The target is a bacterial polymerase beta nucleotidyltransferase domain-containing protein, possibly just one domain of it: MERIYEEIAKIGRRNRVQKIVLFGSRARNTNHEKSDIDIAVYGCDDFEQFQHEVEEQTWTLLQYDIIDMEQDGISEELKQEIKKDGVILYEKI

The starting antibody Fv, numbered sequentially along each chain, is: VH: QVQLQESGPGLVKPSETLSLTCTVSGYSDEDLYLNNWIRQPFGKGLEWMGYITDDDTKRFNPSLKNRVTISRDTSKNQFSLKLSSVTAADTAVYYCARWSPDTDTDYWGQGTTVTVSS VL: DIQMTQSPSSLSASVGDRVTITCRASQDAFNYLNWYQQKPGKAPKLLIYYLDELESGVPSRFSGSGSGTDYTFTISSLQPEDIATYFCQQFFRKLVTFGGGTKLEIK

All structures and effects described here are predictions from computer models, and none has been checked by experiment.

The first design makes the edit VL Lys94→Leu in CDR-L3. The lysine packs against the target's Glu56 and hydrogen-bonds to the backbone of Glu55, Glu56, Thr58 and Thr60, where a helix runs into a loop. Predicted affinity falls, so the starting antibody remains the incumbent, the best design so far. The leucine version cannot be placed reliably on the target. A likely reason is that backbone carbonyls at a helix end welcome a positively charged hydrogen-bond donor, which leucine lacks.

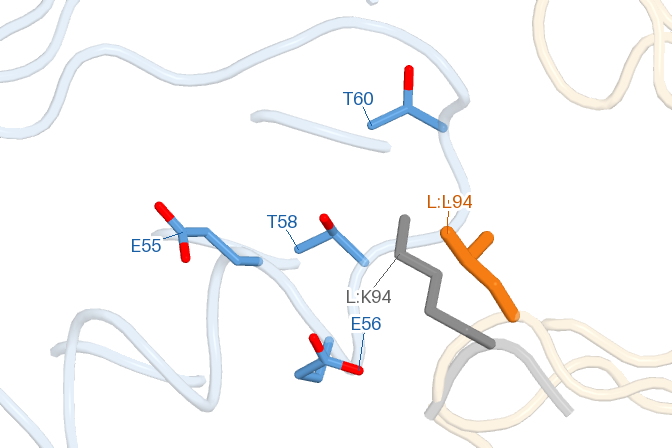
VL Lys94→Leu beside target Glu55, Glu56, Thr58 and Thr60, with the old side chain in gray, the new one in orange and target residues in blue. Here and below, any dashes link polar atoms that lie close in one sampled model; the text follows the consensus of the predictions, so the two can differ.

In CDR-H1, VH Glu30→Thr changes a residue that makes a backbone hydrogen bond with the target's Lys34. Predicted affinity holds about steady, and the incumbent stays. Threonine only grazes Glu33 and Lys34, which suggests that the original bond contributes little.

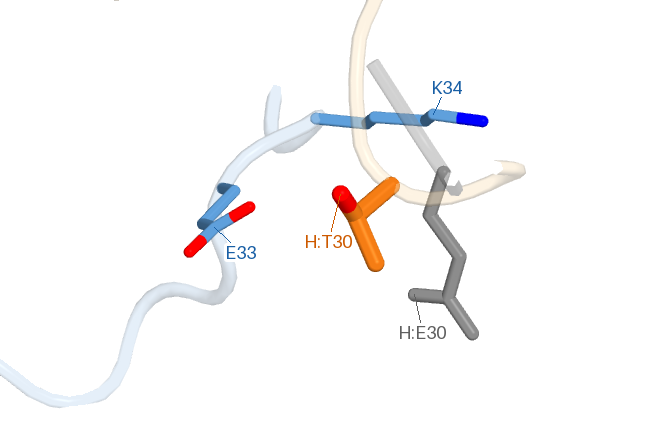
VH Glu30→Thr near target Glu33 and Lys34.

VL Tyr50→Leu replaces a CDR-L2 ring that rests against Arg3 in the target's first helix. This design is predicted to bind worse and is set aside. Its position on the target is too uncertain for contacts to be read, but a flat aromatic face may suit the arginine better than a branched aliphatic group does.

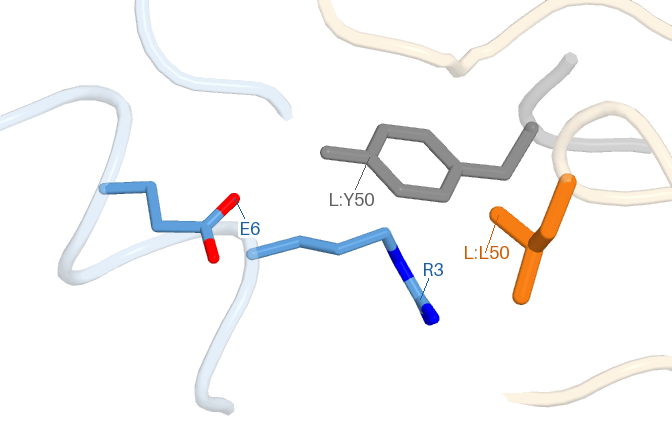
VL Tyr50→Leu near target Arg3 and Glu6.

Next comes VH Leu32→Phe, at a CDR-H1 position that lies against the target's Lys34 and Leu61. The design is inferior by the score and is dropped. No dependable binding arrangement emerges. Since both residues are hydrophobic, the problem may be shape, with the rigid ring fitting poorly where leucine sits.

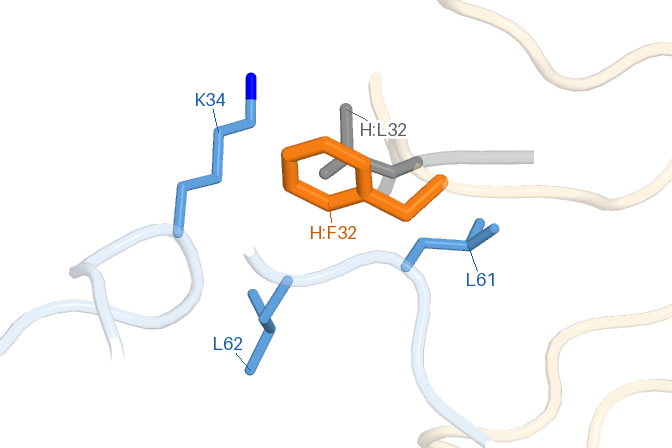
VH Leu32→Phe with target Lys34, Leu61 and Leu62.

VH Asp54→Tyr alters a CDR-H2 residue with no consistent target contact. Predicted affinity rises, and this design becomes the incumbent. The tyrosine only brushes the target's Leu61 and Gln63, but contacts shift elsewhere. VH Asp31 loses an unfavorable approach to Glu33 and instead packs and forms a salt bridge with Lys34. VL Tyr32 gains a hydrogen bond to the Trp59 backbone, while VH Arg59 loses its salt bridge with Glu56. The benefit may come partly from this resettling and partly from offering Leu61 a ring in place of a charge.

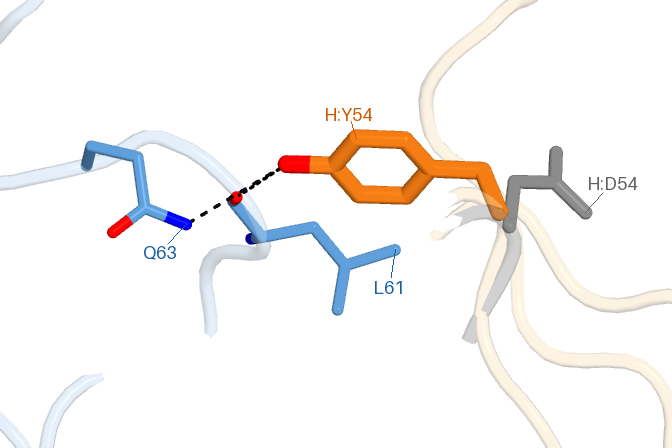
VH Asp54→Tyr near target Leu61 and Gln63.

With Tyr54 carried forward, VH Trp99→Ala removes a large CDR-H3 side chain that has no regular contact with the target. The design is level with the incumbent by the score and is not adopted. Alanine makes no steady contact either. The salt bridge from VH Arg59 to Glu56 returns and VL Phe30 leaves Gln57, but the tryptophan itself seems to add little to the interface.

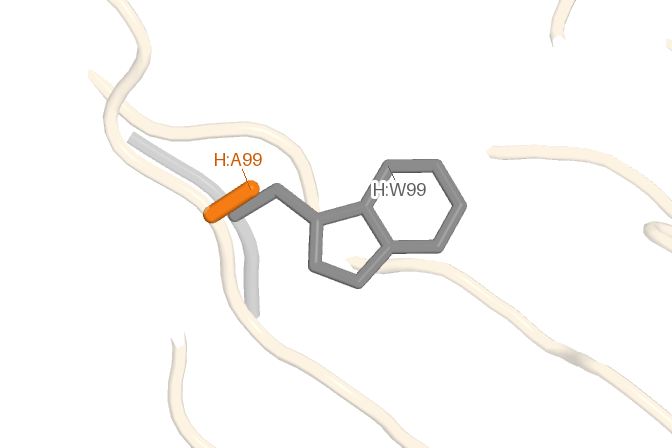
VH Trp99→Ala, with no target residue close enough to be drawn.

Back in CDR-L3, VL Arg93→Thr shortens a side chain that, in the incumbent, only skims the target's Glu56 and Gln57. The design is predicted to bind about as well, so Arg93 stays. Threonine touches the same residues just as lightly. VH Asp55 gains a hydrogen bond to Gln63 and VH Arg59 regains Glu56, while VL Phe30 loses Gln57 and VL Tyr32 loses its bond to the Trp59 backbone. These changes may roughly cancel.

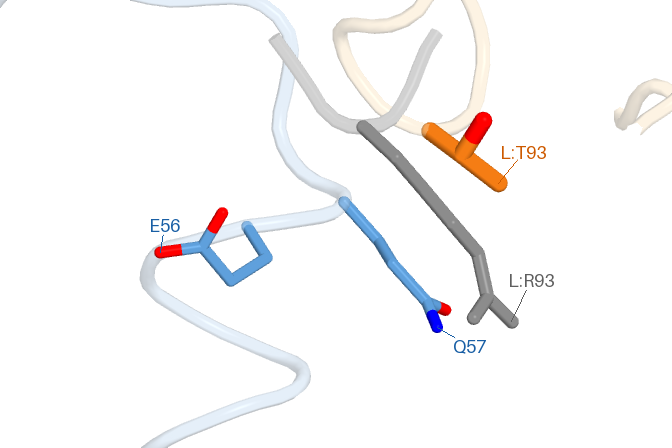
VL Arg93→Thr near target Glu56 and Gln57.

VH Asp104→Thr takes the charge from a CDR-H3 residue that forms a salt bridge with the target's Arg3. Predicted affinity is essentially unchanged, and the incumbent stands. Threonine has no lasting contact with the target, so the bridge appears dispensable. Ion pairs often yield little net benefit, because both charges must give up some water to form them.

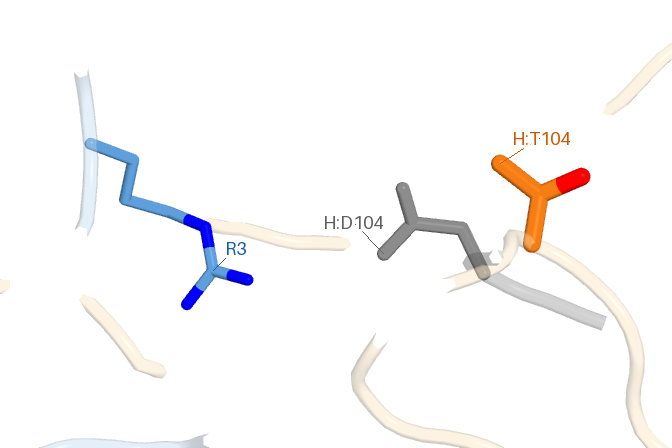
VH Asp104→Thr near target Arg3.

The edit VH Asp55→Gln lengthens and neutralizes a CDR-H2 side chain that makes no stable contact with the target. By the score this is a tie, and the edit is not kept. Glutamine just reaches the target's Gln63, probably too lightly to matter.

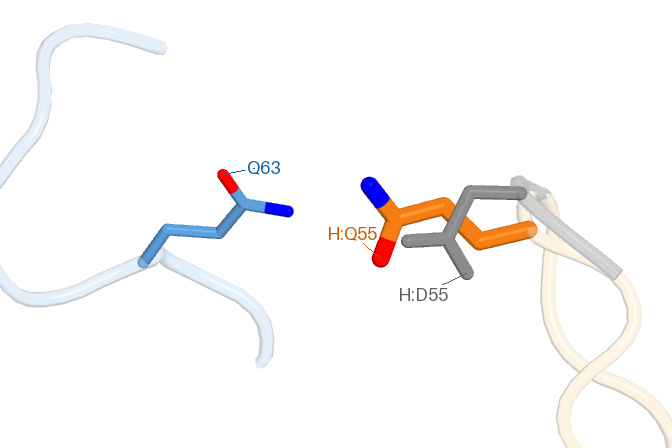
VH Asp55→Gln near target Gln63.

VL Arg93→Ser returns to the CDR-L3 arginine at the fringe of the target's Glu56 and Gln57. This design is predicted to bind better and takes over as the incumbent. Serine itself hardly touches either residue. VH Arg59 recovers its salt bridge with Glu56, VL Tyr32 moves its hydrogen bond from the backbone of Trp59 to that of Gln57, and VL Phe30 comes off Gln57. Losing the arginine cannot be the whole explanation, since threonine brings no gain. The smaller, unbranched serine may let nearby residues settle better, though the contacts leave this open.

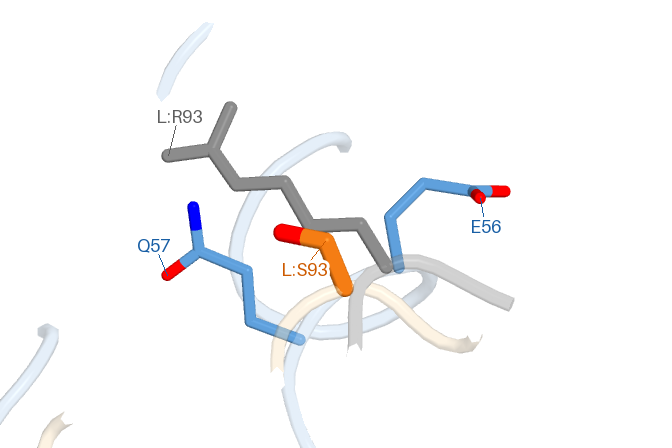
VL Arg93→Ser near target Glu56 and Gln57.

The incumbent now carries VH Tyr54 and VL Ser93, and in its model Tyr54 packs against the target's Leu61 and hydrogen-bonds to that residue's backbone. VH Tyr54→Leu changes this CDR-H2 position again. Predicted affinity falls, and tyrosine is retained. Leucine fails to hold a contact, and the bond from VL Tyr32 to Gln57 also disappears. With both aspartate and leucine behind tyrosine, the site seems to reward a long ring tipped with a hydroxyl more than hydrophobicity alone.

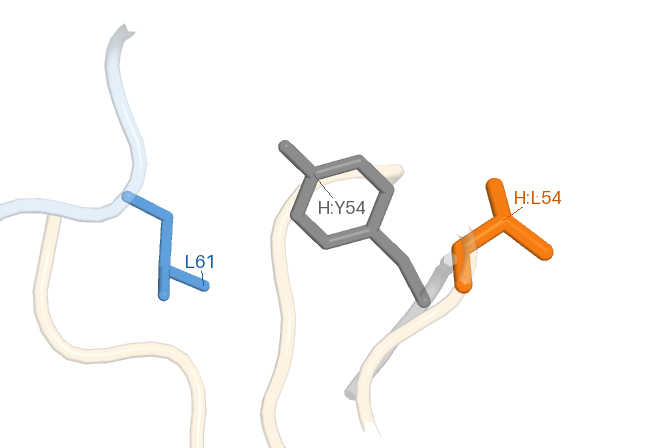
VH Tyr54→Leu near target Leu61.

VL Lys94→Asn puts a short, neutral amide in place of the CDR-L3 lysine, which here hydrogen-bonds to the backbone of the target's Glu55 and Thr60. The design is inferior by the score and is discarded. Asparagine bonds to the Glu56 backbone instead. VH Tyr54 loses its bond to Leu61, VL Tyr32 loses its bond to Gln57, and VL Phe30 parts from Arg14. Polarity alone does not seem to replace lysine's reach and charge.

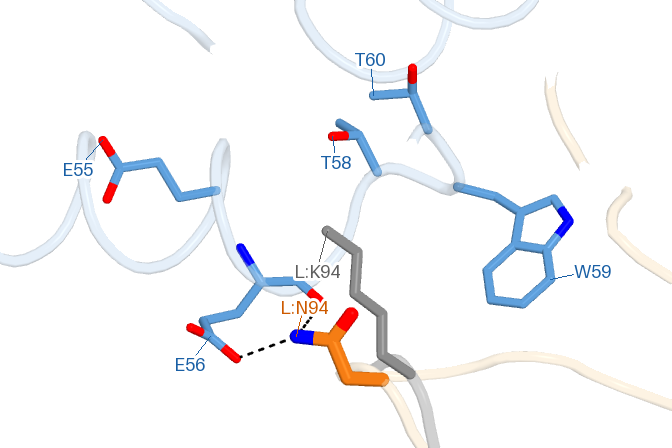
VL Lys94→Asn with target Glu55, Glu56, Thr58, Trp59 and Thr60.

At the same position, VL Lys94→Tyr exchanges the amine that meets the Glu55 and Thr60 backbone for a phenol ring. This design is predicted to bind far worse, and the lysine stays. Modelling finds no trustworthy placement on the target. Hydrophobic, small polar and aromatic replacements have each lost ground, which points to a need for a slender, flexible, positively charged side chain.

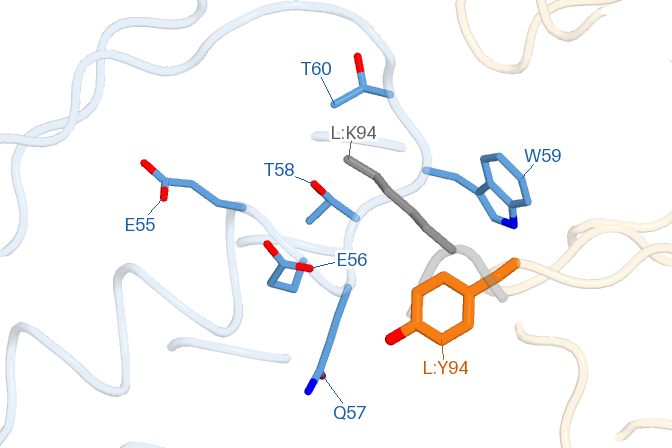
VL Lys94→Tyr with the target stretch from Glu55 to Thr60.

VH Arg59→Ala truncates the CDR-H2 residue that forms a salt bridge with the target's Glu56. Predicted affinity drops, leaving the incumbent in place. Alanine makes no sustained contact, VH Leu32 and Tyr54 both lose their hold on Leu61, and VH Asp29 comes close to the like-charged Glu33. A long basic side chain here may help seat the heavy chain as well as pair with the glutamate.

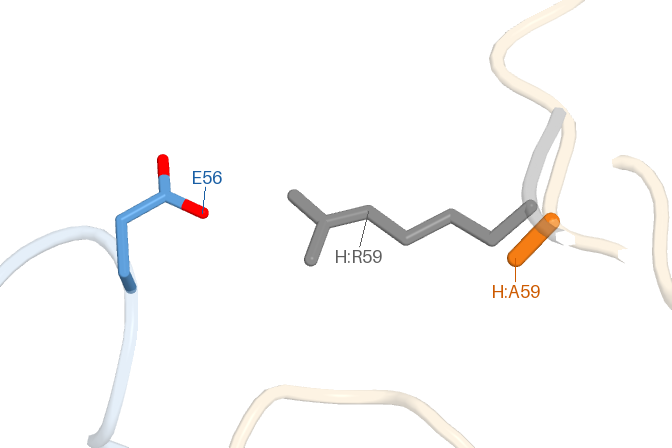
VH Arg59→Ala near target Glu56.

In CDR-L2, VL Tyr50→Asp replaces a ring that now packs against the target's Arg3 and Glu7 and hydrogen-bonds to Glu7. The design is predicted to bind worse and is not carried forward. Aspartate forms a salt bridge with Arg3 but gives up the Glu7 contacts. VL Phe30 picks up Lys10, and VL Tyr32 meets Arg3 while losing its bond to Gln57. As with leucine, the missing ring and hydroxyl are the likely cost, and a carboxylate is probably a poor neighbor for Glu7.

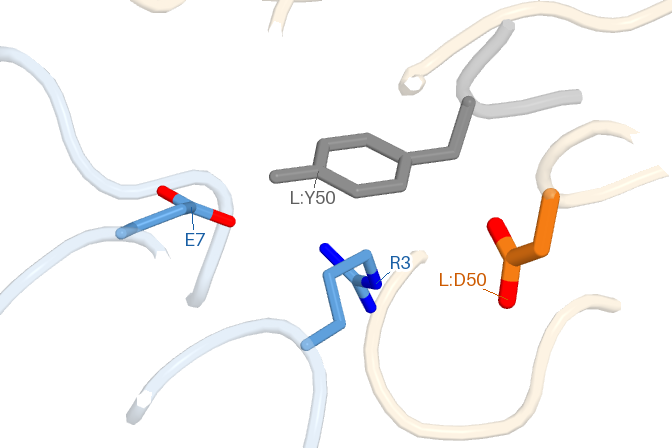
VL Tyr50→Asp near target Arg3 and Glu7.

VH Arg59→Lys swaps one basic residue for another at the CDR-H2 salt bridge with the target's Glu56. Predicted affinity rises sharply, making this design the incumbent. Lysine forms the same bridge, and no other contact changes, so the contacts do not explain the size of the gain. Alanine's result suggests that the charge is useful, and lysine's compact amine may deliver it with a better fit than arginine's broad guanidinium group.

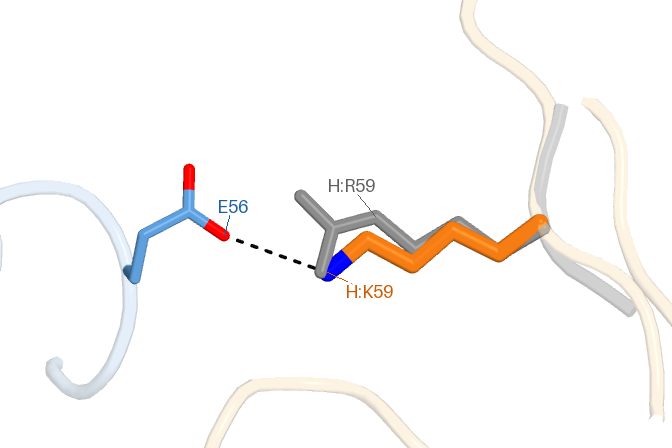
VH Arg59→Lys near target Glu56.

With Lys59 in place, VH Leu32→Asp introduces a charge where the CDR-H1 leucine packs against the target's Lys34, Leu61 and Leu62. The design is far inferior by the score, and the incumbent holds. Aspartate forms a salt bridge with Lys34 and still touches Leu61, but it loses Leu62, and VH Tyr54 loses its bond to the Leu61 backbone. Placing a carboxylate against this nonpolar patch probably costs more than the bridge repays. Taken with the phenylalanine result, this suggests that both hydrophobicity and shape matter here.

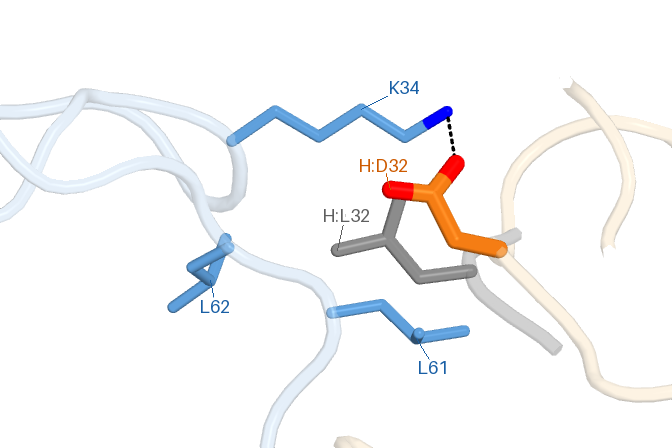
VH Leu32→Asp with target Lys34, Leu61 and Leu62.

The best design overall combines VH Asp54→Tyr/VH Arg59→Lys/VL Arg93→Ser. It is predicted to bind far better than the starting antibody, though its modelled interface carries only moderate confidence.

Its sequence is: VH: QVQLQESGPGLVKPSETLSLTCTVSGYSDEDLYLNNWIRQPFGKGLEWMGYITYDDTKKFNPSLKNRVTISRDTSKNQFSLKLSSVTAADTAVYYCARWSPDTDTDYWGQGTTVTVSS VL: DIQMTQSPSSLSASVGDRVTITCRASQDAFNYLNWYQQKPGKAPKLLIYYLDELESGVPSRFSGSGSGTDYTFTISSLQPEDIATYFCQQFFSKLVTFGGGTKLEIK

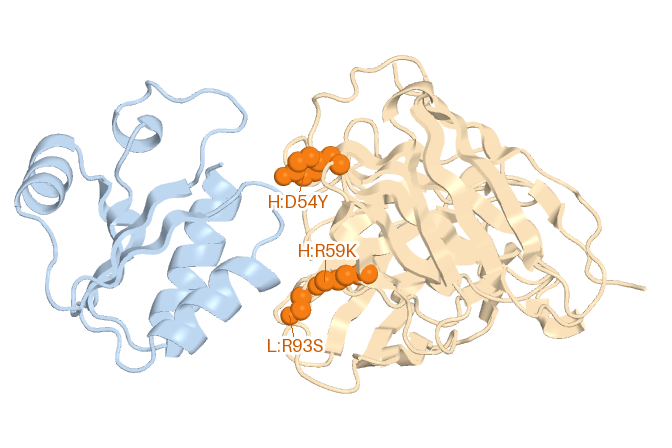
The whole final complex, with the target in pale blue, the antibody in pale orange and the side chains that differ from the start as orange spheres.

The predictions favor a binder centered on the target's helix end and loop from Glu55 to Leu62. On the helix side they favor lysines, with VL Lys94 bonding to backbone carbonyls and VH Lys59 pairing with Glu56. Around Leu61 they favor a leucine at VH 32 and a tyrosine at VH 54 that can both pack and reach the backbone. Against Arg3, they prefer tyrosine at VL 50, and at the marginal VL 93 they prefer a small serine.

Other modelled contacts are never edited, so their importance is inferred from structure alone. VH Leu34, VH Pro101 and VL Phe91 provide nonpolar surfaces for the target's Trp59, and VH Asp102 hydrogen-bonds to Thr60 and the Leu61 backbone. VL Tyr32 bonds to Glu7 and the Gln57 backbone, while VL Phe30 and Phe92 rest against Arg14 and Gln57, respectively.

The edits tried at VH 30, 55, 99 and 104 make little predicted difference. The predictions argue against neutral replacements for VL Lys94, truncation at VH 59 and a bulky ring at VH 32. They also disfavor trading well-fitted packing for a new salt bridge, as aspartate does at both VH 32 and VL 50.